Scientist: What surface does this nanobody cover on its target, a nucleotidyltransferase domain-containing protein from Thermodesulfobacteriota?

The target is: MGLPEDLRRQLEAYFAEKEGVRRVILFGSRATSQATCRSDVDLLIVIDEKLPYLERLEKFCDLLLKFPTFEWDLLVWTEEELSKGKDRPFMREILKEGQVIYEREEKS

The starting nanobody is: QVQLQESGGGLVQAGGSLRLSCAASGSIVSKAQSTWYRQAPGKQREWVATMFRRGYTDYASSVEGRFTLSRDNAKNTVYLQMNSLKPEDTAVYYCNLMRRFIHYWGQGTQVTVSS

A model of the two together, with the target as the first chain:
Amino acid sequence: MGLPEDLRRQLEAYFAEKEGVRRVILFGSRATSQATCRSDVDLLIVIDEKLPYLERLEKFCDLLLKFPTFEWDLLVWTEEELSKGKDRPFMREILKEGQVIYEREEKS
Amino acid sequence: QVQLQESGGGLVQAGGSLRLSCAASGSIVSKAQSTWYRQAPGKQREWVATMFRRGYTDYASSVEGRFTLSRDNAKNTVYLQMNSLKPEDTAVYYCNLMRRFIHYWGQGTQVTVSS
């Protein structure tokens, strides 16, 4: 399985505390169950607001502090950017094979 | 200590091409997320393109279709091929490598596109 269950729950809590995160999609070898314990964790993070790209990455730099045994590869897009790019082969692969590990509740 | 050296900048006519190189002093390129940024005078630094460690690439909409990232892991070098250059592409271009959220920066290379 792509992520240990304990890590998955911790990531869910982590992203729930981050302002402006809509959903997080695991992709790559961990999504396809080909991962070892040393494989990268590849994440597509979908955010609400357009920010300068370096600022987007900085929002998540504490992943290394909280989860120091993992390697992280981050793609951070807005919903609008995702919608515009969803038909490109790279994005279609992520959306087809990816696993949603966090999604913000809209309302109850 | 990783050091980066950008090269390949210069003066080019609109519509022309340049290839930027980012050479790393250590064996890091295959293990790092690679990003090009650019900064025009009086403007904020702008994201241009990223290559993820596994080789996926993503581009700013302003350069999509004109710029192409590639890398040569044996030479520890990342490349930015810039085609169909416009005066708006005039900027200092910076290479960034990121591994474990530690960023390594080059000093930048000037690209000037004349009309």

Colleague: It covers strands bearing acidic and hydrophobic side chains, plus neighbouring helices and loops. Every structure and binding outcome here is a computer prediction, not a measurement. Numbering runs sequentially along each chain, without an antibody scheme, and the parent is the best design so far.

Scientist: Keep or toss the binder mutations p.Asp58Ala and p.His103Phe, taken together?

Colleague: Keep; predicted binding improves greatly, making this the parent. The starting design has no reliable placement, whereas now Ala58 in CDR2 rests on target Phe90, and Phe103 in CDR3 on target Leu54 and Leu57. Nonpolar side chains plausibly suit these partners better, though neither mutation can be credited alone.

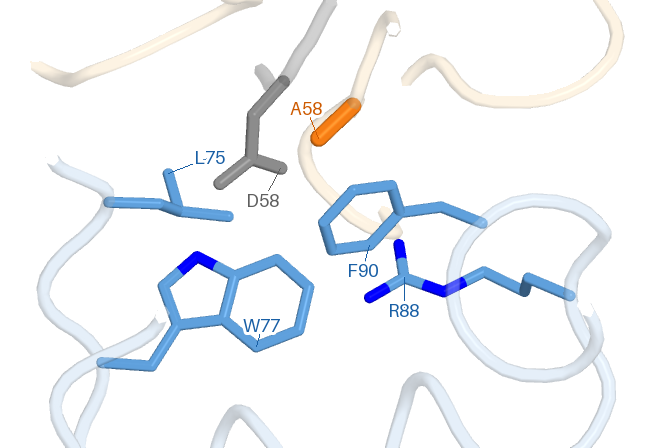
The p.Asp58Ala site with target Leu75, Trp77, Arg88 and Phe90 in blue, the old side chain gray and the new orange. Only one of the repeated predictions is pictured each time, with dashes for its possible hydrogen bonds; the discussion ignores those that don't recur across predictions.

Scientist: What happens to affinity with p.Phe101Pro in CDR3?

Colleague: Predicted affinity falls sharply. Phe101 nestles among target Phe60, Cys61, Leu64, Trp72 and Leu74, but the proline design cannot be placed reliably. Proline probably underfills this hydrophobic pocket and may distort the loop.

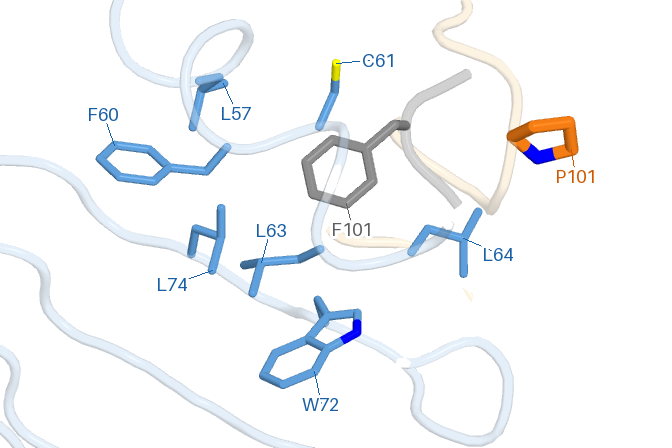
The p.Phe101Pro variant laid onto the parent's pose, near target Phe60 and Trp72.

Scientist: Does binding survive p.Phe101Trp intact?

Colleague: Yes, and it is predicted to improve, so Trp101 carries forward. It retains phenylalanine's contacts, adds target Leu63 and hydrogen-bonds to the backbone of target Leu57. The larger ring and its NH donor likely explain the gain.

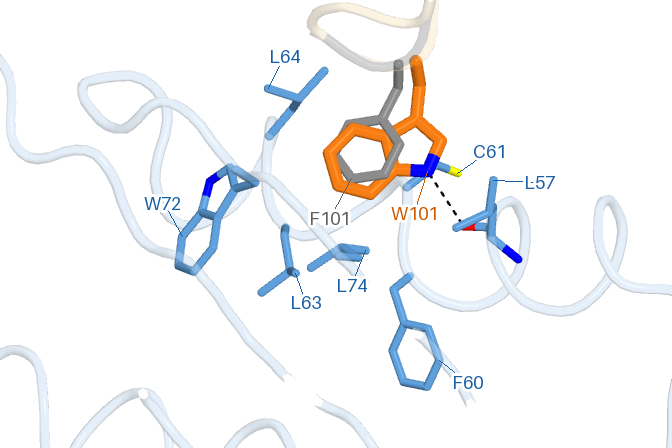
The p.Phe101Trp site with target Leu57, Leu63 and Trp72.

Scientist: Imagine the parent with only p.Trp101Gly changed. How would affinity compare?

Colleague: Much lower, by prediction. Glycine merely grazes target Cys61 and Leu64, presumably leaving the pocket empty. Binder Gln33, Trp47 and Phe52 also lose contacts.

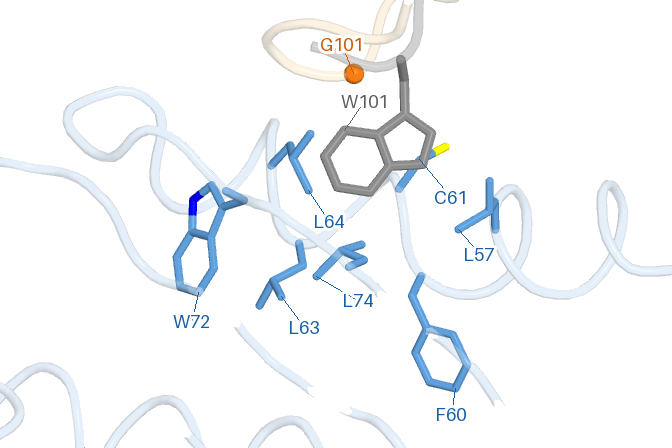
The p.Trp101Gly site with target Cys61, Leu64 and Trp72.

Scientist: True or false: p.Ala58Pro would outperform the parent.

Colleague: False, they roughly tie in predicted binding, and Ala58 stays. Both small, nonpolar side chains lie against target Leu75 and Phe90. Binder Tyr59 loses a backbone hydrogen bond to target Arg88, apparently at little cost.

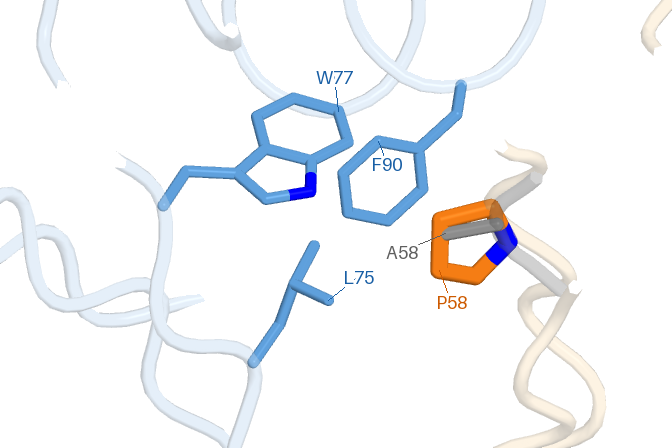
The p.Ala58Pro site with target Leu75, Trp77 and Phe90.

Scientist: How does p.Arg53Tyr with p.Phe103Val compare with the parent?

Colleague: Its predicted affinity falls far short, with no dependable binding geometry. In the parent, CDR2's Arg53 forms salt bridges with target Asp40 and Asp73, while Phe103 covers target Leu54 and Leu57. Lost charge, reduced hydrophobic bulk or both could be responsible.

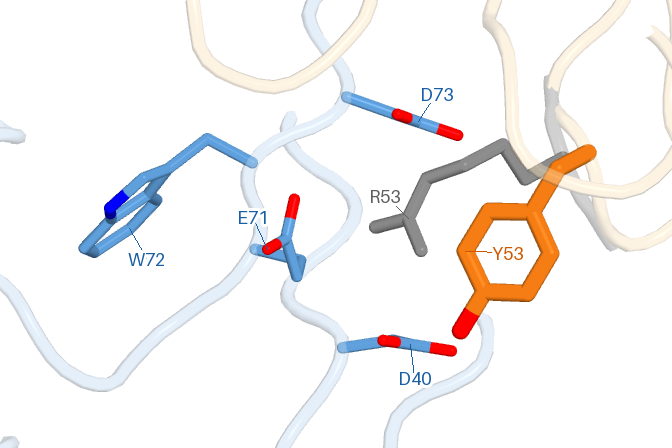
The p.Arg53Tyr site laid onto the parent's pose, near target Asp40, Glu71 and Asp73.

Scientist: Keep or toss p.Arg100Tyr in CDR3?

Colleague: Toss; computed binding worsens greatly. Tyrosine still contacts target Leu64 and Glu71, but a hydrogen bond replaces the Glu71 salt bridge, and the bond to target Pro68's backbone disappears. This acidic spot seems to prefer a positive partner.

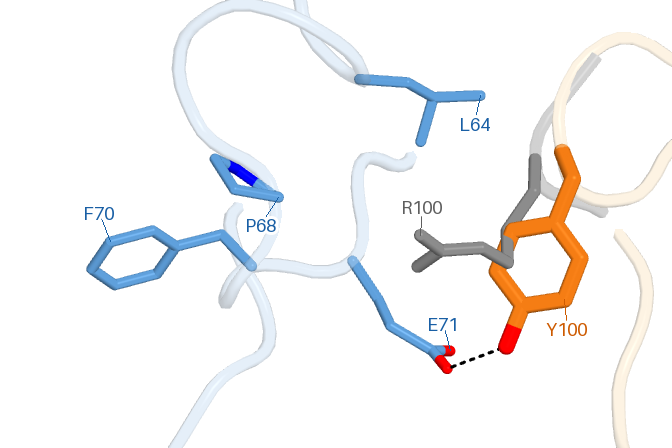
The p.Arg100Tyr site with target Leu64, Pro68 and Glu71.

Scientist: What does p.Thr57Ile in CDR2 do to affinity?

Colleague: Predicted affinity rises, and this becomes the parent. Either side chain only brushes target Phe90, so direct contacts don't explain it. Elsewhere, binder Phe52 and Arg54 gain contacts with target Phe90 and Ser29, respectively, while binder Ala58 and Tyr59 lose theirs with target Leu75 and Arg88.

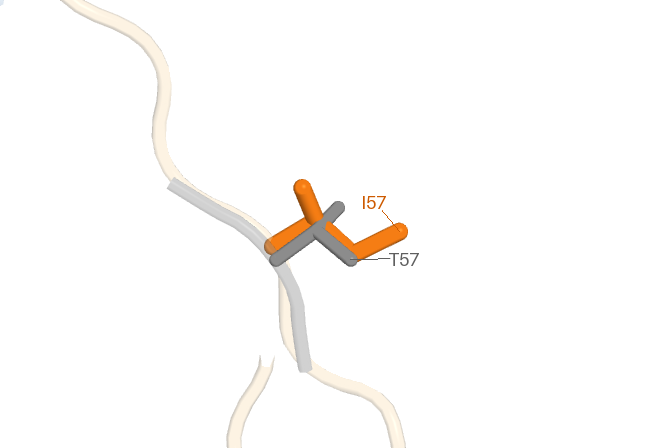
The p.Thr57Ile site, with no target residue close enough to draw.

Scientist: Does binding survive p.Tyr56His with p.Phe103Leu?

Colleague: No, it is predicted to weaken severely, and no convincing complex emerges. The parent's Tyr56, in CDR2, lies against target Phe27, Gly28, Phe90 and Glu93 and hydrogen-bonds to Glu97. Histidine may cover that patch poorly, but the ring lost at binder position 103 could also matter.

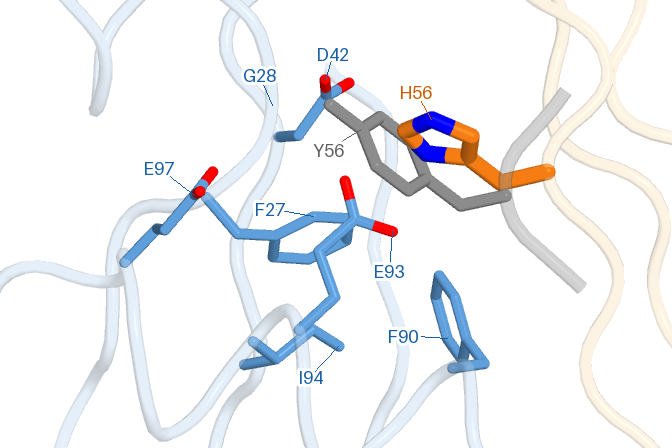
The p.Tyr56His site with target Phe27, Phe90 and Glu97.

Scientist: Suppose only p.Arg53Tyr and p.Arg99Tyr separate a design from the parent. Where would its affinity stand?

Colleague: Far lower, as modelled, with no trustworthy placement. Arg53 pairs with target Asp40 and Asp73, and CDR3's Arg99 with target Glu71. Neutral tyrosines cannot make those salt bridges, a likely cause, although each mutation's share is unknown.

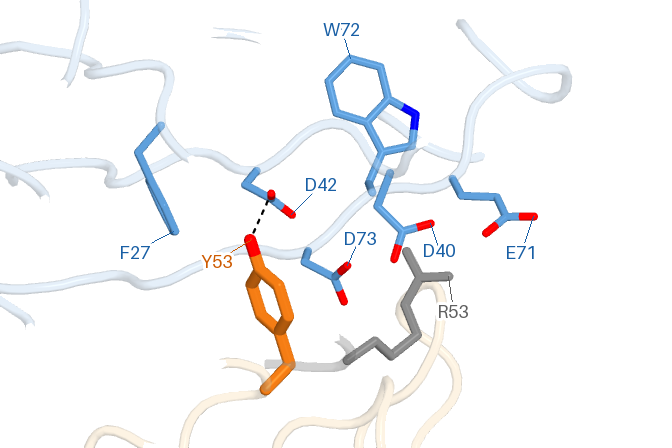
The p.Arg53Tyr site with target Asp40, Glu71 and Asp73.

Scientist: True or false: p.Ile57Phe would beat the parent.

Colleague: False, it is expected to bind less well. Like isoleucine, phenylalanine hardly reaches target Phe90. Binder Phe52 loses its contact with that residue while binder Ala58 regains target Leu75, so the effect may be indirect.

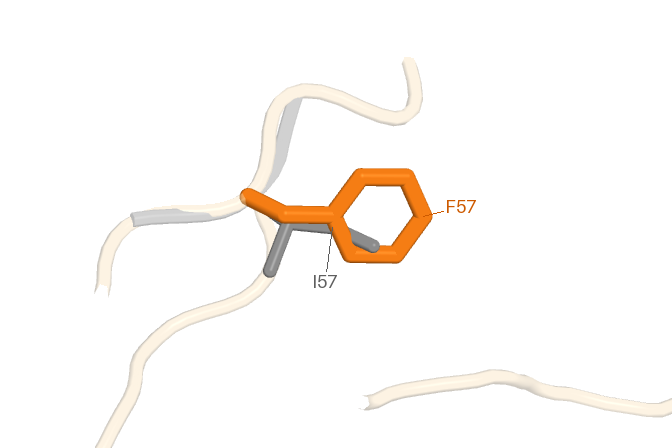
The p.Ile57Phe site, with no target residue near enough to show.

Scientist: I'd like to know how p.Trp101Lys compares with the parent.

Colleague: It falls far short in predicted affinity. Tryptophan fills the target's pocket around Phe60 and Trp72, whereas the lysine design finds no credible fit. Burying a charge among those nonpolar side chains is probably costly.

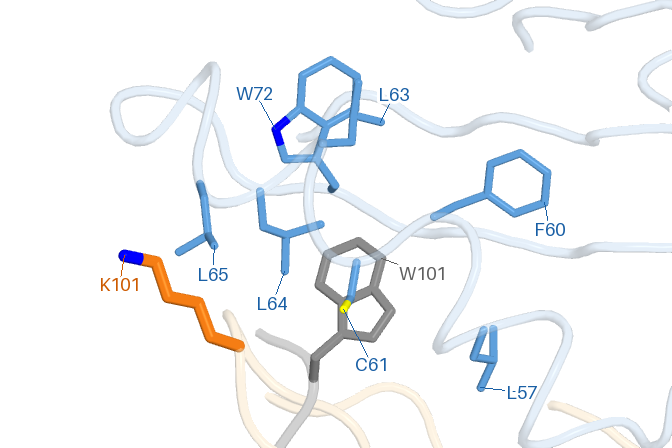
The p.Trp101Lys site with target Phe60, Leu64 and Trp72.

Scientist: And p.Arg53Gln: keep or toss?

Colleague: Toss; modelled binding is much worse. The residue's backbone still hydrogen-bonds to target Asp73, but the salt bridges to target Asp40 and Asp73 vanish, as does the bond to Glu71's backbone. This single mutation suggests that polarity alone cannot replace arginine's charge and reach.

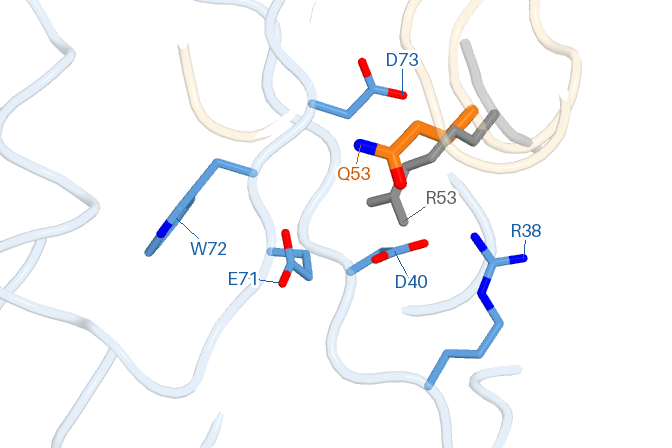
The p.Arg53Gln site with target Asp40, Glu71 and Asp73.

Scientist: What happens to affinity when p.Trp101Phe is introduced?

Colleague: Computed affinity falls. Phenylalanine preserves most pocket contacts but gives up target Glu58 and the hydrogen bond to target Leu57's backbone. The remaining ring may explain why the drop is milder than with lysine.

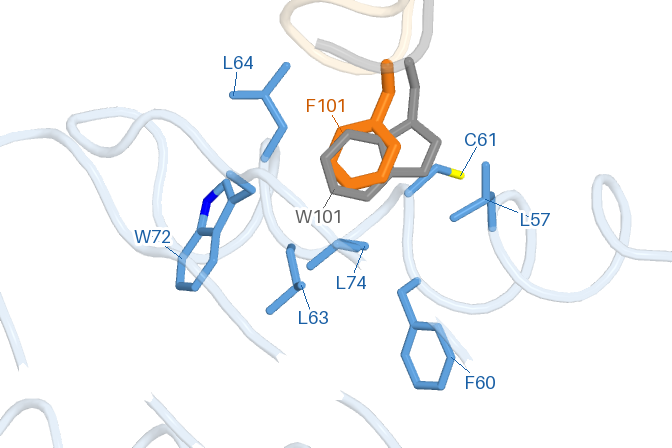
The p.Trp101Phe site with target Leu57, Phe60 and Trp72.

Scientist: Does binding survive p.Trp101Gly now that the parent carries Ile57?

Colleague: No, it again weakens greatly in the prediction. Tryptophan's packing and hydrogen bond give way to glancing contact with target Cys61, Leu64 and Leu65. Binder Ile57 does not appear to compensate for a vacant pocket.

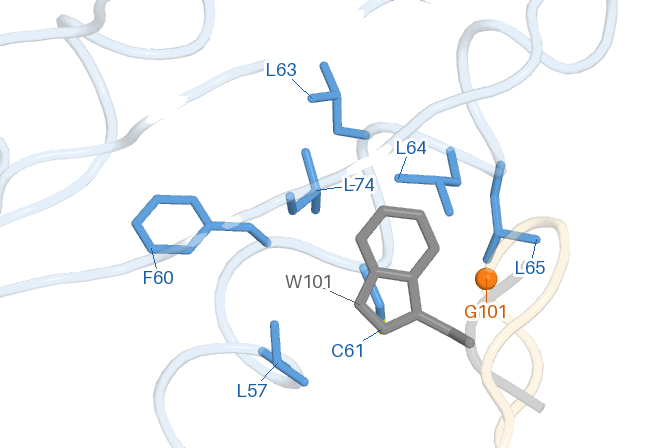
The p.Trp101Gly site with target Cys61, Leu64 and Leu65.

Scientist: Picture the parent with p.Tyr56His and p.Arg99His. How would affinity compare?

Colleague: It is predicted to be much lower. His56 keeps target Phe27 and hydrogen-bonds to Glu93, but loses Gly28, Phe90 and Glu97. His99 only skims target Glu71, where arginine makes a salt bridge. Both replacements are shorter, and histidine is mostly uncharged, so either could contribute.

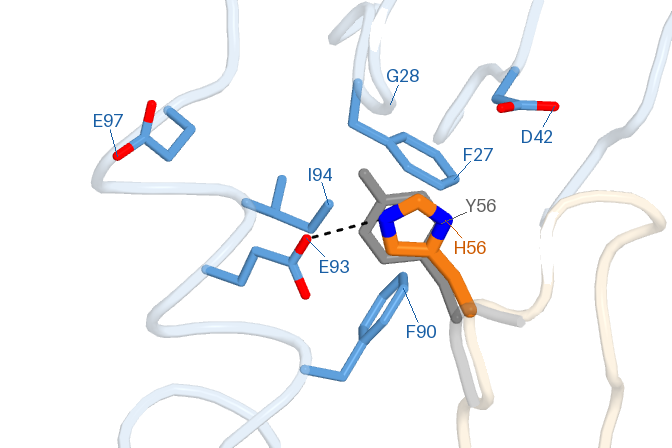
The p.Tyr56His site with target Phe27, Glu93 and Glu97.

Scientist: True or false: p.Arg54Ser with p.Tyr56Phe would outperform the parent.

Colleague: False, predicted binding is weaker. In CDR2, Ser54 loses arginine's salt bridge to target Asp42 and contact with Ser29. Phe56 retains target Phe27, Phe90 and Glu93 but loses Gly28 and, lacking a hydroxyl, the Glu97 hydrogen bond. The two effects cannot be separated.

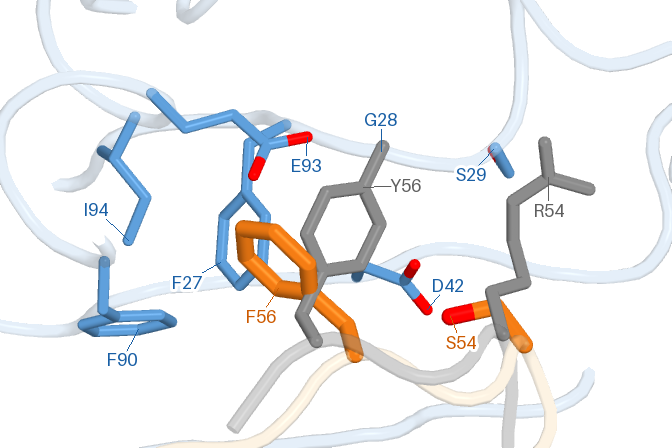
The p.Arg54Ser and p.Tyr56Phe sites with target Phe27, Ser29, Asp42 and Phe90.

Scientist: Which design comes out best overall?

Colleague: The one combining p.Thr57Ile, p.Asp58Ala, p.Phe101Trp and p.His103Phe. It has a confidently modelled interface and far better predicted binding than the start.

Its sequence is: QVQLQESGGGLVQAGGSLRLSCAASGSIVSKAQSTWYRQAPGKQREWVATMFRRGYIAYASSVEGRFTLSRDNAKNTVYLQMNSLKPEDTAVYYCNLMRRWIFYWGQGTQVTVSS

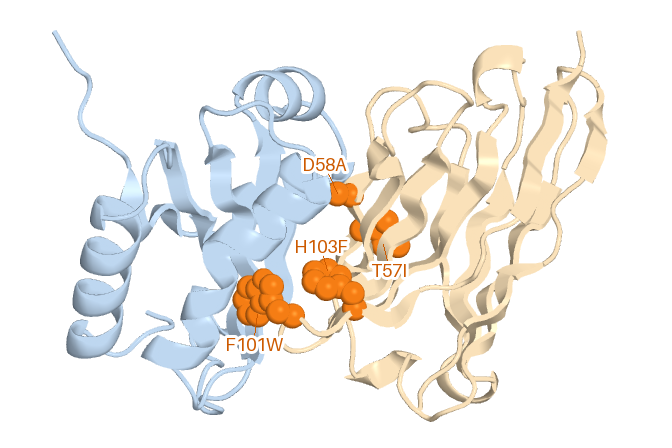
The whole final complex, target pale blue and binder pale orange, with side chains that differ from the start as orange spheres.

Scientist: So what does this target want from a binder?

Colleague: The predictions favor hydrophobic anchors alongside positive charges. Binder Trp101 supplies a large ring and a hydrogen-bond donor for the pocket, Phe103 covers target Leu54 and Leu57, and Tyr56 offers a ring to target Phe27 and Phe90 and a hydroxyl to Glu97. Binder Arg53 and Arg100 meet the target's acidic Asp40, Asp73 and Glu71, with binder Arg54 and Arg99 adding salt bridges. The evidence for binder positions 54, 56, 99 and 103 comes only from paired mutations.

At binder position 58, alanine or proline serves, and at 57 isoleucine is favored for unclear reasons. Above all, the predictions argue against neutralizing the interface arginines, or putting a smaller or charged side chain at position 101.